The target is a DUF2383 domain-containing protein from unclassified Bacillota: MNEDTLHLLSECAAGTDMAIRSLEDVLKNSAEGPLQKRLLDSKRQHEQLAAQAADRLRGQGKEPKRADPAARAMSYLKTQAMLSMKPGDATTADLISTGCSMGIKSLARYCNQYPTADEDARGLAQSLIRLEDQLVKDMRPYL

The starting antibody Fv, numbered sequentially along each chain, is: VH: QVQLVQSGAEVKKPGASVKVSCKASGYSLTSFYMHWVRQAPGQGLEWIGKIHVVKGVAHFNQKFEDRATLTVDRSTSTVYMELSSLRSEDTAVYYCAKPFAFFLGYWGQGTTVTVSS VL: DIQMTQSPSSLSASVGDRVTITCRTSGNVNGALAWYQQKPGKAPKLLIYNANLLQDAVPSRFSGSGSGTDYTLTISSLQPEDFATYYCQHGSSNGRTFGGGTKVEIK

Structure prediction before any mutation:
Amino acid sequence: MNEDTLHLLSECAAGTDMAIRSLEDVLKNSAEGPLQKRLLDSKRQHEQLAAQAADRLRGQGKEPKRADPAARAMSYLKTQAMLSMKPGDATTADLISTGCSMGIKSLARYCNQYPTADEDARGLAQSLIRLEDQLVKDMRPYL
Amino acid sequence: QVQLVQSGAEVKKPGASVKVSCKASGYSLTSFYMHWVRQAPGQGLEWIGKIHVVKGVAHFNQKFEDRATLTVDRSTSTVYMELSSLRSEDTAVYYCAKPFAFFLGYWGQGTTVTVSS
Amino acid sequence: DIQMTQSPSSLSASVGDRVTITCRTSGNVNGALAWYQQKPGKAPKLLIYNANLLQDAVPSRFSGSGSGTDYTLTISSLQPEDFATYYCQHGSSNGRTFGGGTKVEIK
């Protein structure tokens, strides 16, 4: 496994870790309904992609990369503050849509930065971009 | 949109070789690989191999390693699959396919290769 | 070397039926599995990737599920255009492996 492959897989692992924890943050305070169901389904889809990244990394003796602690802390604090000030589906959709848009941009940049990453790693990154894009689309009716 | 257009049907005798072309057109989506898959009459799908269209490096299903060759002409955006020492069992439809993410999302129309005496 | 076992090999169903096709893998593939539809004389069409993600323009009556070694394609209400052969597929950097196929026929 070449160096670019390891780097891209690590960023996919960090991206899924960030997404899963962000989804958990909003789900703790979400009301039952169609939005909650979509968020739970998306969380499960992210967990599956995270497992694929982790399996590949552990096969090379590496642990999956976690989300950047500072970025994660800022995301958590923003989520708690916004939901405390204006609870409900619109705030949840805004938070998730913003996070997904940032994640898509980051993953596209990593794909460009690691041009010799193998087909599996690039495929995983593309799958995650598509999953995040679908989540952005699914949030639109709730904004 | 990625489009894959393959060369026309071929009829060959046992022991001959066949060379099938696959021309890619439209907007390239992200992958540097072209895959080849075949399907014998009434049978399932069988992966032959793949080629990195920039580096020209190929990987094959072990079954085909000693008879198959993949090459690329980047100037024409065309990949070629050659299968030598043909047998009647090689009668099949041959597909080129480009990846979507990790899986085969874009397929050529198929090229029928018939091997008969 | 991951081997793929699809079942059933064929089935008969009526328009409106719920259809379920299974794919069992010889080792854990962690959701790295796709489903394809193939109509006679046509190339395969990717329906579902990564076990449960729908390809663009694929009707929502198609869904995928499963984990580990057991995966399922479901058509919630079979339509006339859904009579086809369905293949599961696993792949890695080392290659691609297809299931044996499931032919869905009109009853």

Every structure and binding effect described here is a computer prediction, not a measurement.

The first trial pairs heavy-chain F100I with light-chain G31A and gives a far poorer predicted binder. In the starting design, F100 in CDR-H3 rests against target R130, while G31 in CDR-L1 grazes target Q48 and Q52. Isoleucine lacks the flat ring that suits an arginine, and alanine restricts a backbone that glycine leaves flexible. Either could matter, but the variant cannot be placed reliably on the target. The starting design remains the current lead.

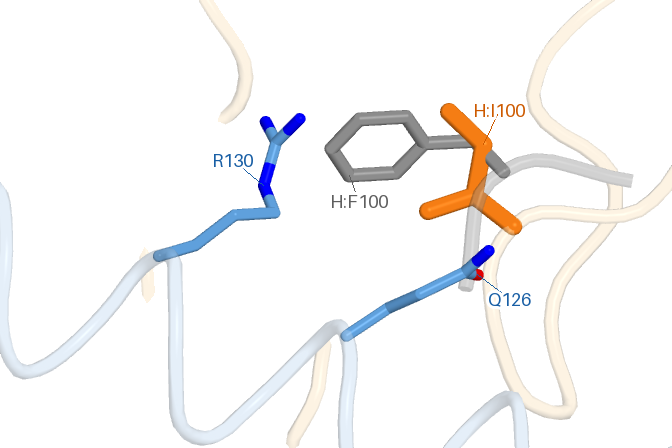
Heavy-chain F100I is shown near target Q126 and R130, with the old side chain gray, the new one orange and target residues blue. In every panel, a dashed line is a polar contact in that particular model; the discussion ignores those that don't recur across predictions.

Trial 2 combines heavy-chain F32R with light-chain A32R and L53W, a set predicted to be tolerated without gain. In CDR-L2, leucine touches only target Q45, whereas tryptophan also covers L49, S127 and L131 and hydrogen-bonds to Q48. Light-chain R32 gains a salt bridge to target D120. However, it sits near target R56, and heavy-chain R32 near target R122, so repulsion may offset the added contacts. The current lead is unchanged.

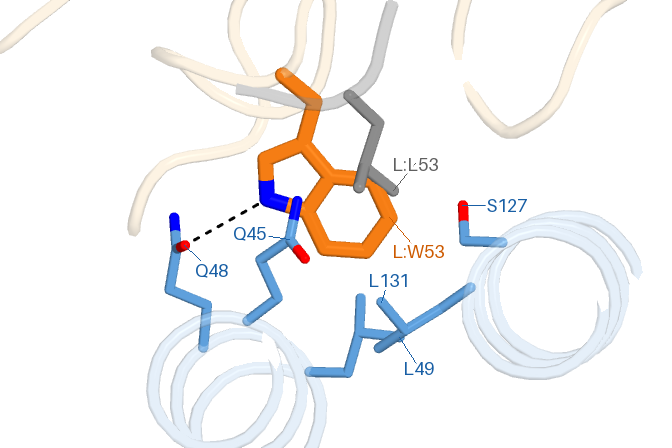
Light-chain L53W is shown with target Q45, Q48, L49, S127 and L131.

In trial 3, heavy-chain F102E with light-chain S93D and R96M is predicted to be severely damaging. Beforehand, F102 lies against target D120, S93 hydrogen-bonds to target D118 and D120, and R96 forms a salt bridge with target E119. No dependable model of the new complex emerges, but adding two acids and removing a base probably sets the antibody against this acidic patch.

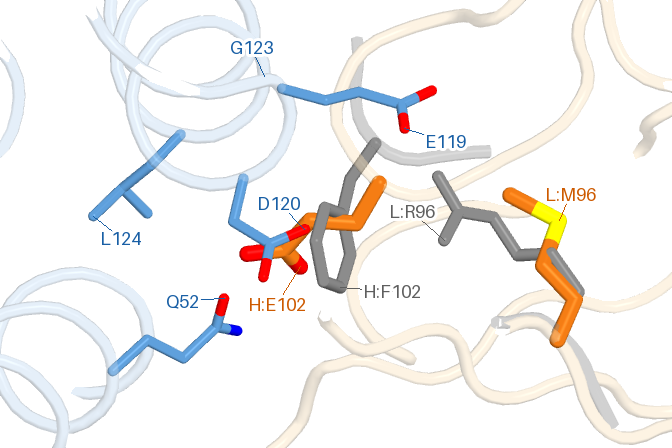
Heavy-chain F102E and light-chain R96M are overlaid on the earlier pose beside target E119 and D120.

Trial 4 introduces heavy-chain Y33P with light-chain L53P and D56E, and is far inferior by the score. The original side chains meet target E119, Q45 and R130, respectively, and the variant's placement is uncertain. Glutamate preserves the negative charge, so the prolines, which can distort loops, are the likelier culprits.

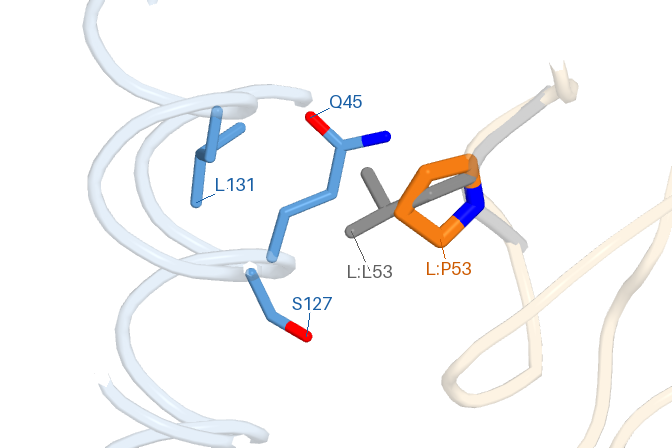
Light-chain L53P is overlaid on the earlier pose near target Q45, S127 and L131.

Trial 5 joins heavy-chain A101D and F102M to light-chain A32R, producing a much better predicted binder. D101 keeps alanine's backbone hydrogen bond to target Q126, adds a bond to S127 and fits against G123, despite lying near the like-charged D120. M102 contacts target E119, where phenylalanine met D120. In CDR-L1, R32 reaches much farther than alanine, hydrogen-bonding to target Q52 and pairing with D120.

These polar contacts plausibly outweigh several hydrogen bonds lost elsewhere, though no single mutation can take the credit. All three carry forward in the current lead.

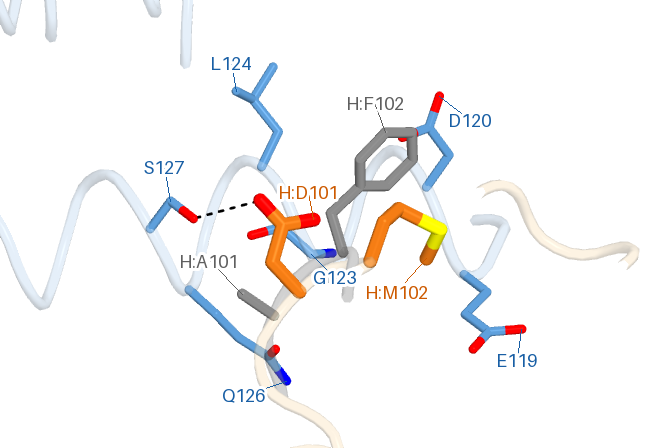
Heavy-chain A101D and F102M are shown with target E119, D120, G123, Q126 and S127.

Trial 6 makes heavy-chain D101A and M102Y plus light-chain N30S, and is far inferior to the current lead by the score. Alanine touches target S127 but loses the hydrogen bonds to it and Q126. Tyrosine bonds to target Q52, while light-chain R32 stops doing so. The shorter S30 retains a bond to target D55 but no longer rests on Q52. The lost polar contacts may explain the decline.

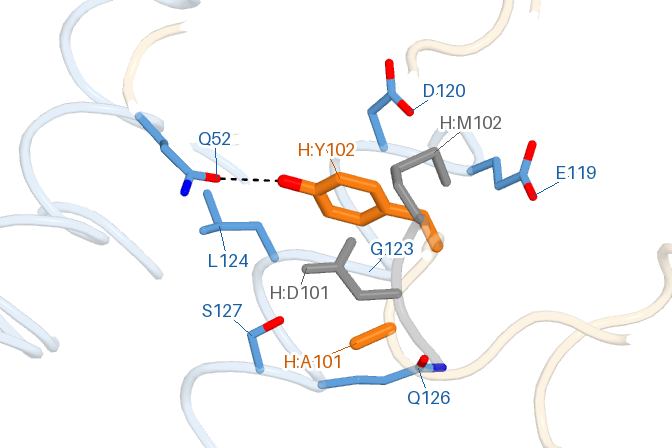
Heavy-chain D101A and M102Y appear with target Q52, D120, G123, Q126 and S127.

Light-chain N30S and G31A, in trial 7, are predicted to be strongly damaging. Local contacts hardly explain this: serine keeps asparagine's contacts with target Q52 and D55, and alanine keeps the backbone bond to Q52 while also touching Q48. The loop may need glycine's flexibility, and neighboring light-chain R32 now approaches the positive target R56.

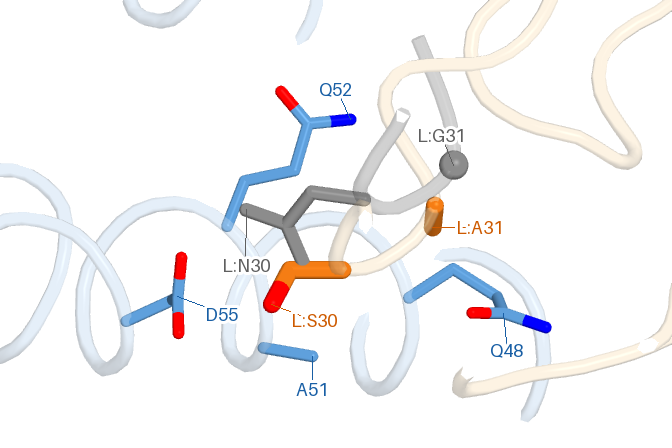
Light-chain N30S and G31A are shown with target Q48, A51, Q52 and D55.

Trial 8 tests light-chain N30S and G31A alongside heavy-chain F32R, giving a much poorer predicted binder. Heavy-chain position 32 makes no lasting target contact with either side chain. S30 still bonds to target D55, but A31 loses the backbone bond to target Q52, and heavy-chain D101 loses its own to target Q126. The CDR-L1 pair again looks responsible.

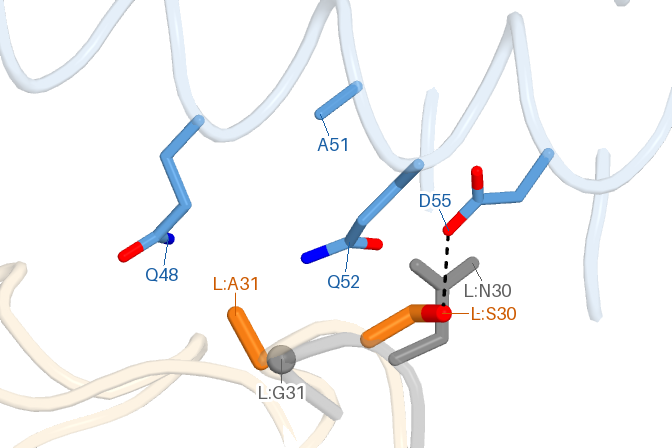
Light-chain N30S and G31A appear in this variant beside target Q48, A51, Q52 and D55.

In trial 9, heavy-chain D101A with light-chain N30S is far inferior by the score. Alanine preserves the backbone bond to target Q126 but gives up G123 and S127, while serine holds only target D55. Since heavy-chain M102 is retained, a large decline can occur without the tyrosine of trial 6. Aspartate's side chain may be valuable, although N30S clouds the comparison.

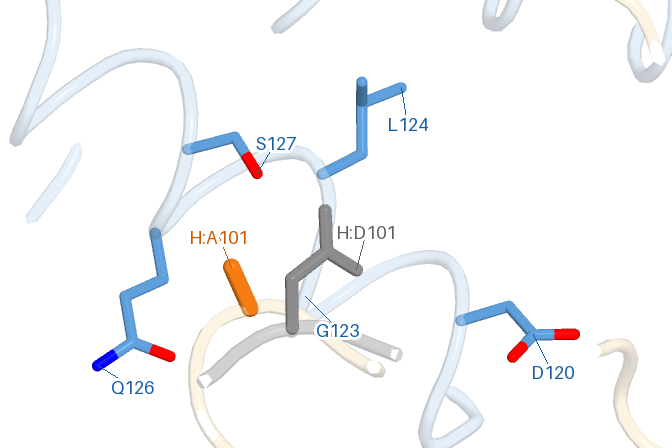
Heavy-chain D101A is shown with target D120, G123, L124, Q126 and S127.

Trial 10 pairs light-chain N30S with L53W and yields a better predicted binder. Like leucine in the current lead, tryptophan lies against target Q45, L49 and L131, but it adds a hydrogen bond to Q48. A broad ring with a polar NH suits this partly hydrophobic surface. S30 keeps the bond to target D55, and heavy-chain D101 now nestles against target Q126 and S127 and forms a salt bridge with R130.

Both mutations enter the current lead. N30S is therefore compatible with improvement, which suggests, without proving, that its partners drove the earlier losses.

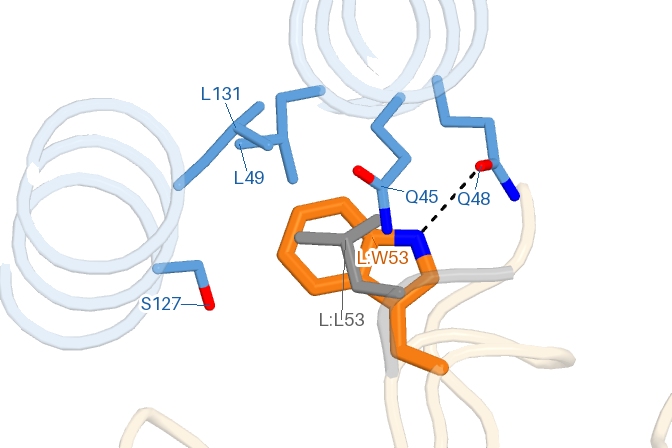
Light-chain L53W appears among target Q45, Q48, L49, S127 and L131.

Trial 11 brings heavy-chain Y33G and F100E together with light-chain Y49R, and is predicted to be highly damaging. Glycine removes the tyrosine's contact with target E119. E100 trades ring packing on target R130 for a salt bridge, while framework R49 puts a positive charge beside that same arginine. The antibody shifts, and heavy-chain D101 loses its hold on target S127. One new ion pair apparently cannot repay these costs.

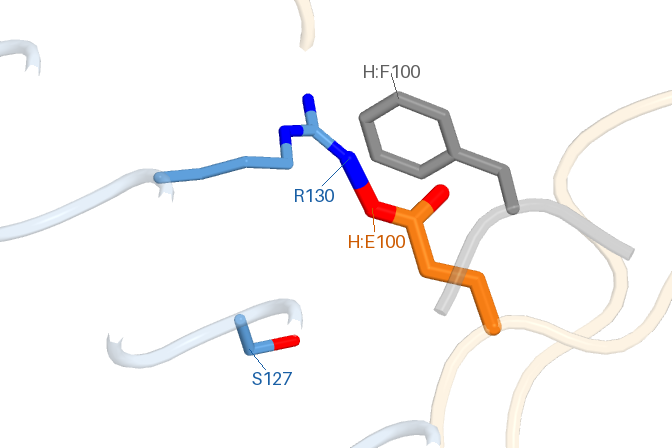
Heavy-chain F100E is shown with target S127 and R130.

Heavy-chain Y33D and D101R make trial 12 a far poorer predicted binder. Its binding geometry is unresolved, but the old contacts suggest two charge conflicts: an acid replaces the ring beside target E119, and a base replaces the aspartate paired with target R130.

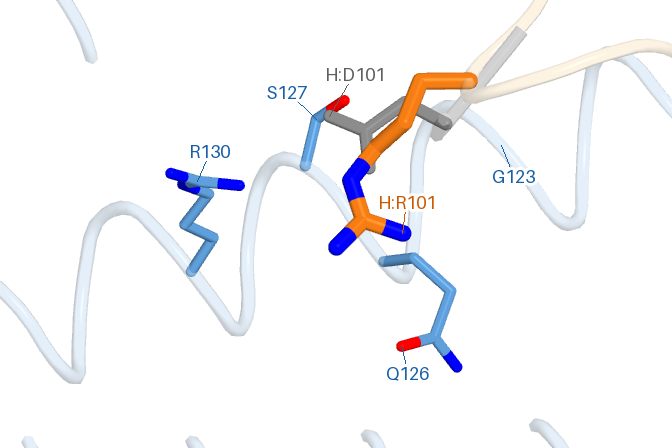
Heavy-chain D101R is shown near target G123, Q126, S127 and R130.

Trial 13, heavy-chain D101Y with light-chain G31Q, is far inferior by the score. Tyrosine lies along target Q126, S127 and R130 and hydrogen-bonds to R130, but sacrifices the salt bridge and the S127 bond. Glutamine bonds to target Q48, where glycine only brushed Q52. The new contacts seem not to replace aspartate's charge, glycine's flexibility, or both.

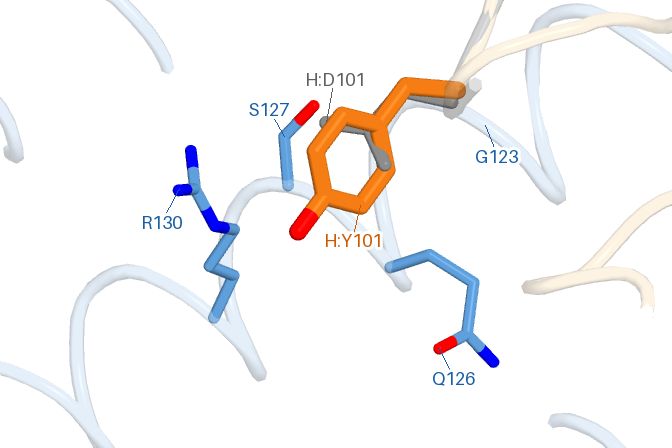
Heavy-chain D101Y appears with target G123, Q126, S127 and R130.

Trial 14 combines heavy-chain S31R with light-chain N50Q and S92A, and is about level by the score. Q50 keeps asparagine's bonds to target Q52 and S127 and adds bonds to Q48, but light-chain N52 and W53 lose theirs to that residue. R31 reaches target N112 and P115 at the price of approaching R122, while A92, like serine, skims target D120. Gains and losses appear to cancel, and the current lead stands.

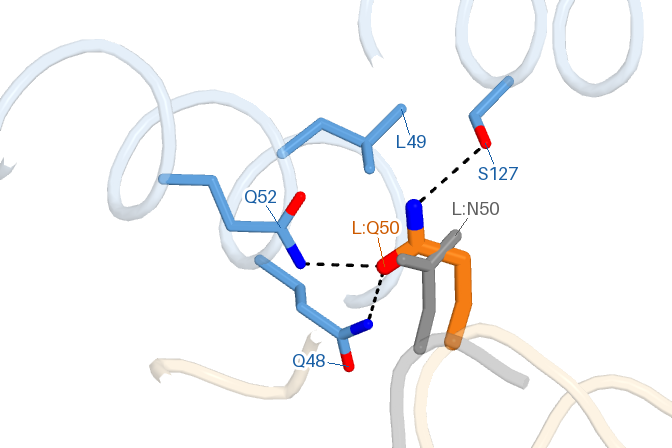
Light-chain N50Q is shown with target Q48, L49, Q52 and S127.

The best design overall comes from trial 10 and carries heavy-chain A101D and F102M with light-chain N30S, A32R and L53W. It is a far better predicted binder than the start, with a confidently modelled interface.

Its sequence is: VH: QVQLVQSGAEVKKPGASVKVSCKASGYSLTSFYMHWVRQAPGQGLEWIGKIHVVKGVAHFNQKFEDRATLTVDRSTSTVYMELSSLRSEDTAVYYCAKPFDMFLGYWGQGTTVTVSS VL: DIQMTQSPSSLSASVGDRVTITCRTSGNVSGRLAWYQQKPGKAPKLLIYNANWLQDAVPSRFSGSGSGTDYTLTISSLQPEDFATYYCQHGSSNGRTFGGGTKVEIK

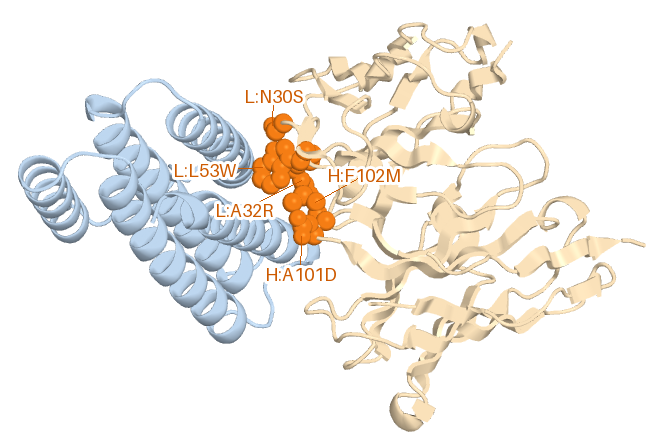
The final complex shows the target in pale blue and the antibody in pale orange, with mutated side chains as orange spheres.

The predictions favor a binder that matches this target's charges patch by patch. Acidic target E119 and D120 call for positive side chains at heavy-chain K50 and light-chain R32 and R96, supported by heavy-chain Y33 and H35. The target helix from G123 to R130 suits an aromatic ring at heavy-chain 100, a short acid at 101 and a flexible hydrophobic residue at 102. Target Q45, Q48, L49 and L131 suit tryptophan at light-chain 53, while small polar residues at light-chain 30, 50 and 52 supply hydrogen bonds nearby.

The predictions disfavor acids facing target E119 and D120, bases beside target R130, prolines in the contact loops, removal of the rings at heavy-chain 33 and 100, and replacement of light-chain G31. Because every trial changes several residues, each of these preferences is an inference from combinations.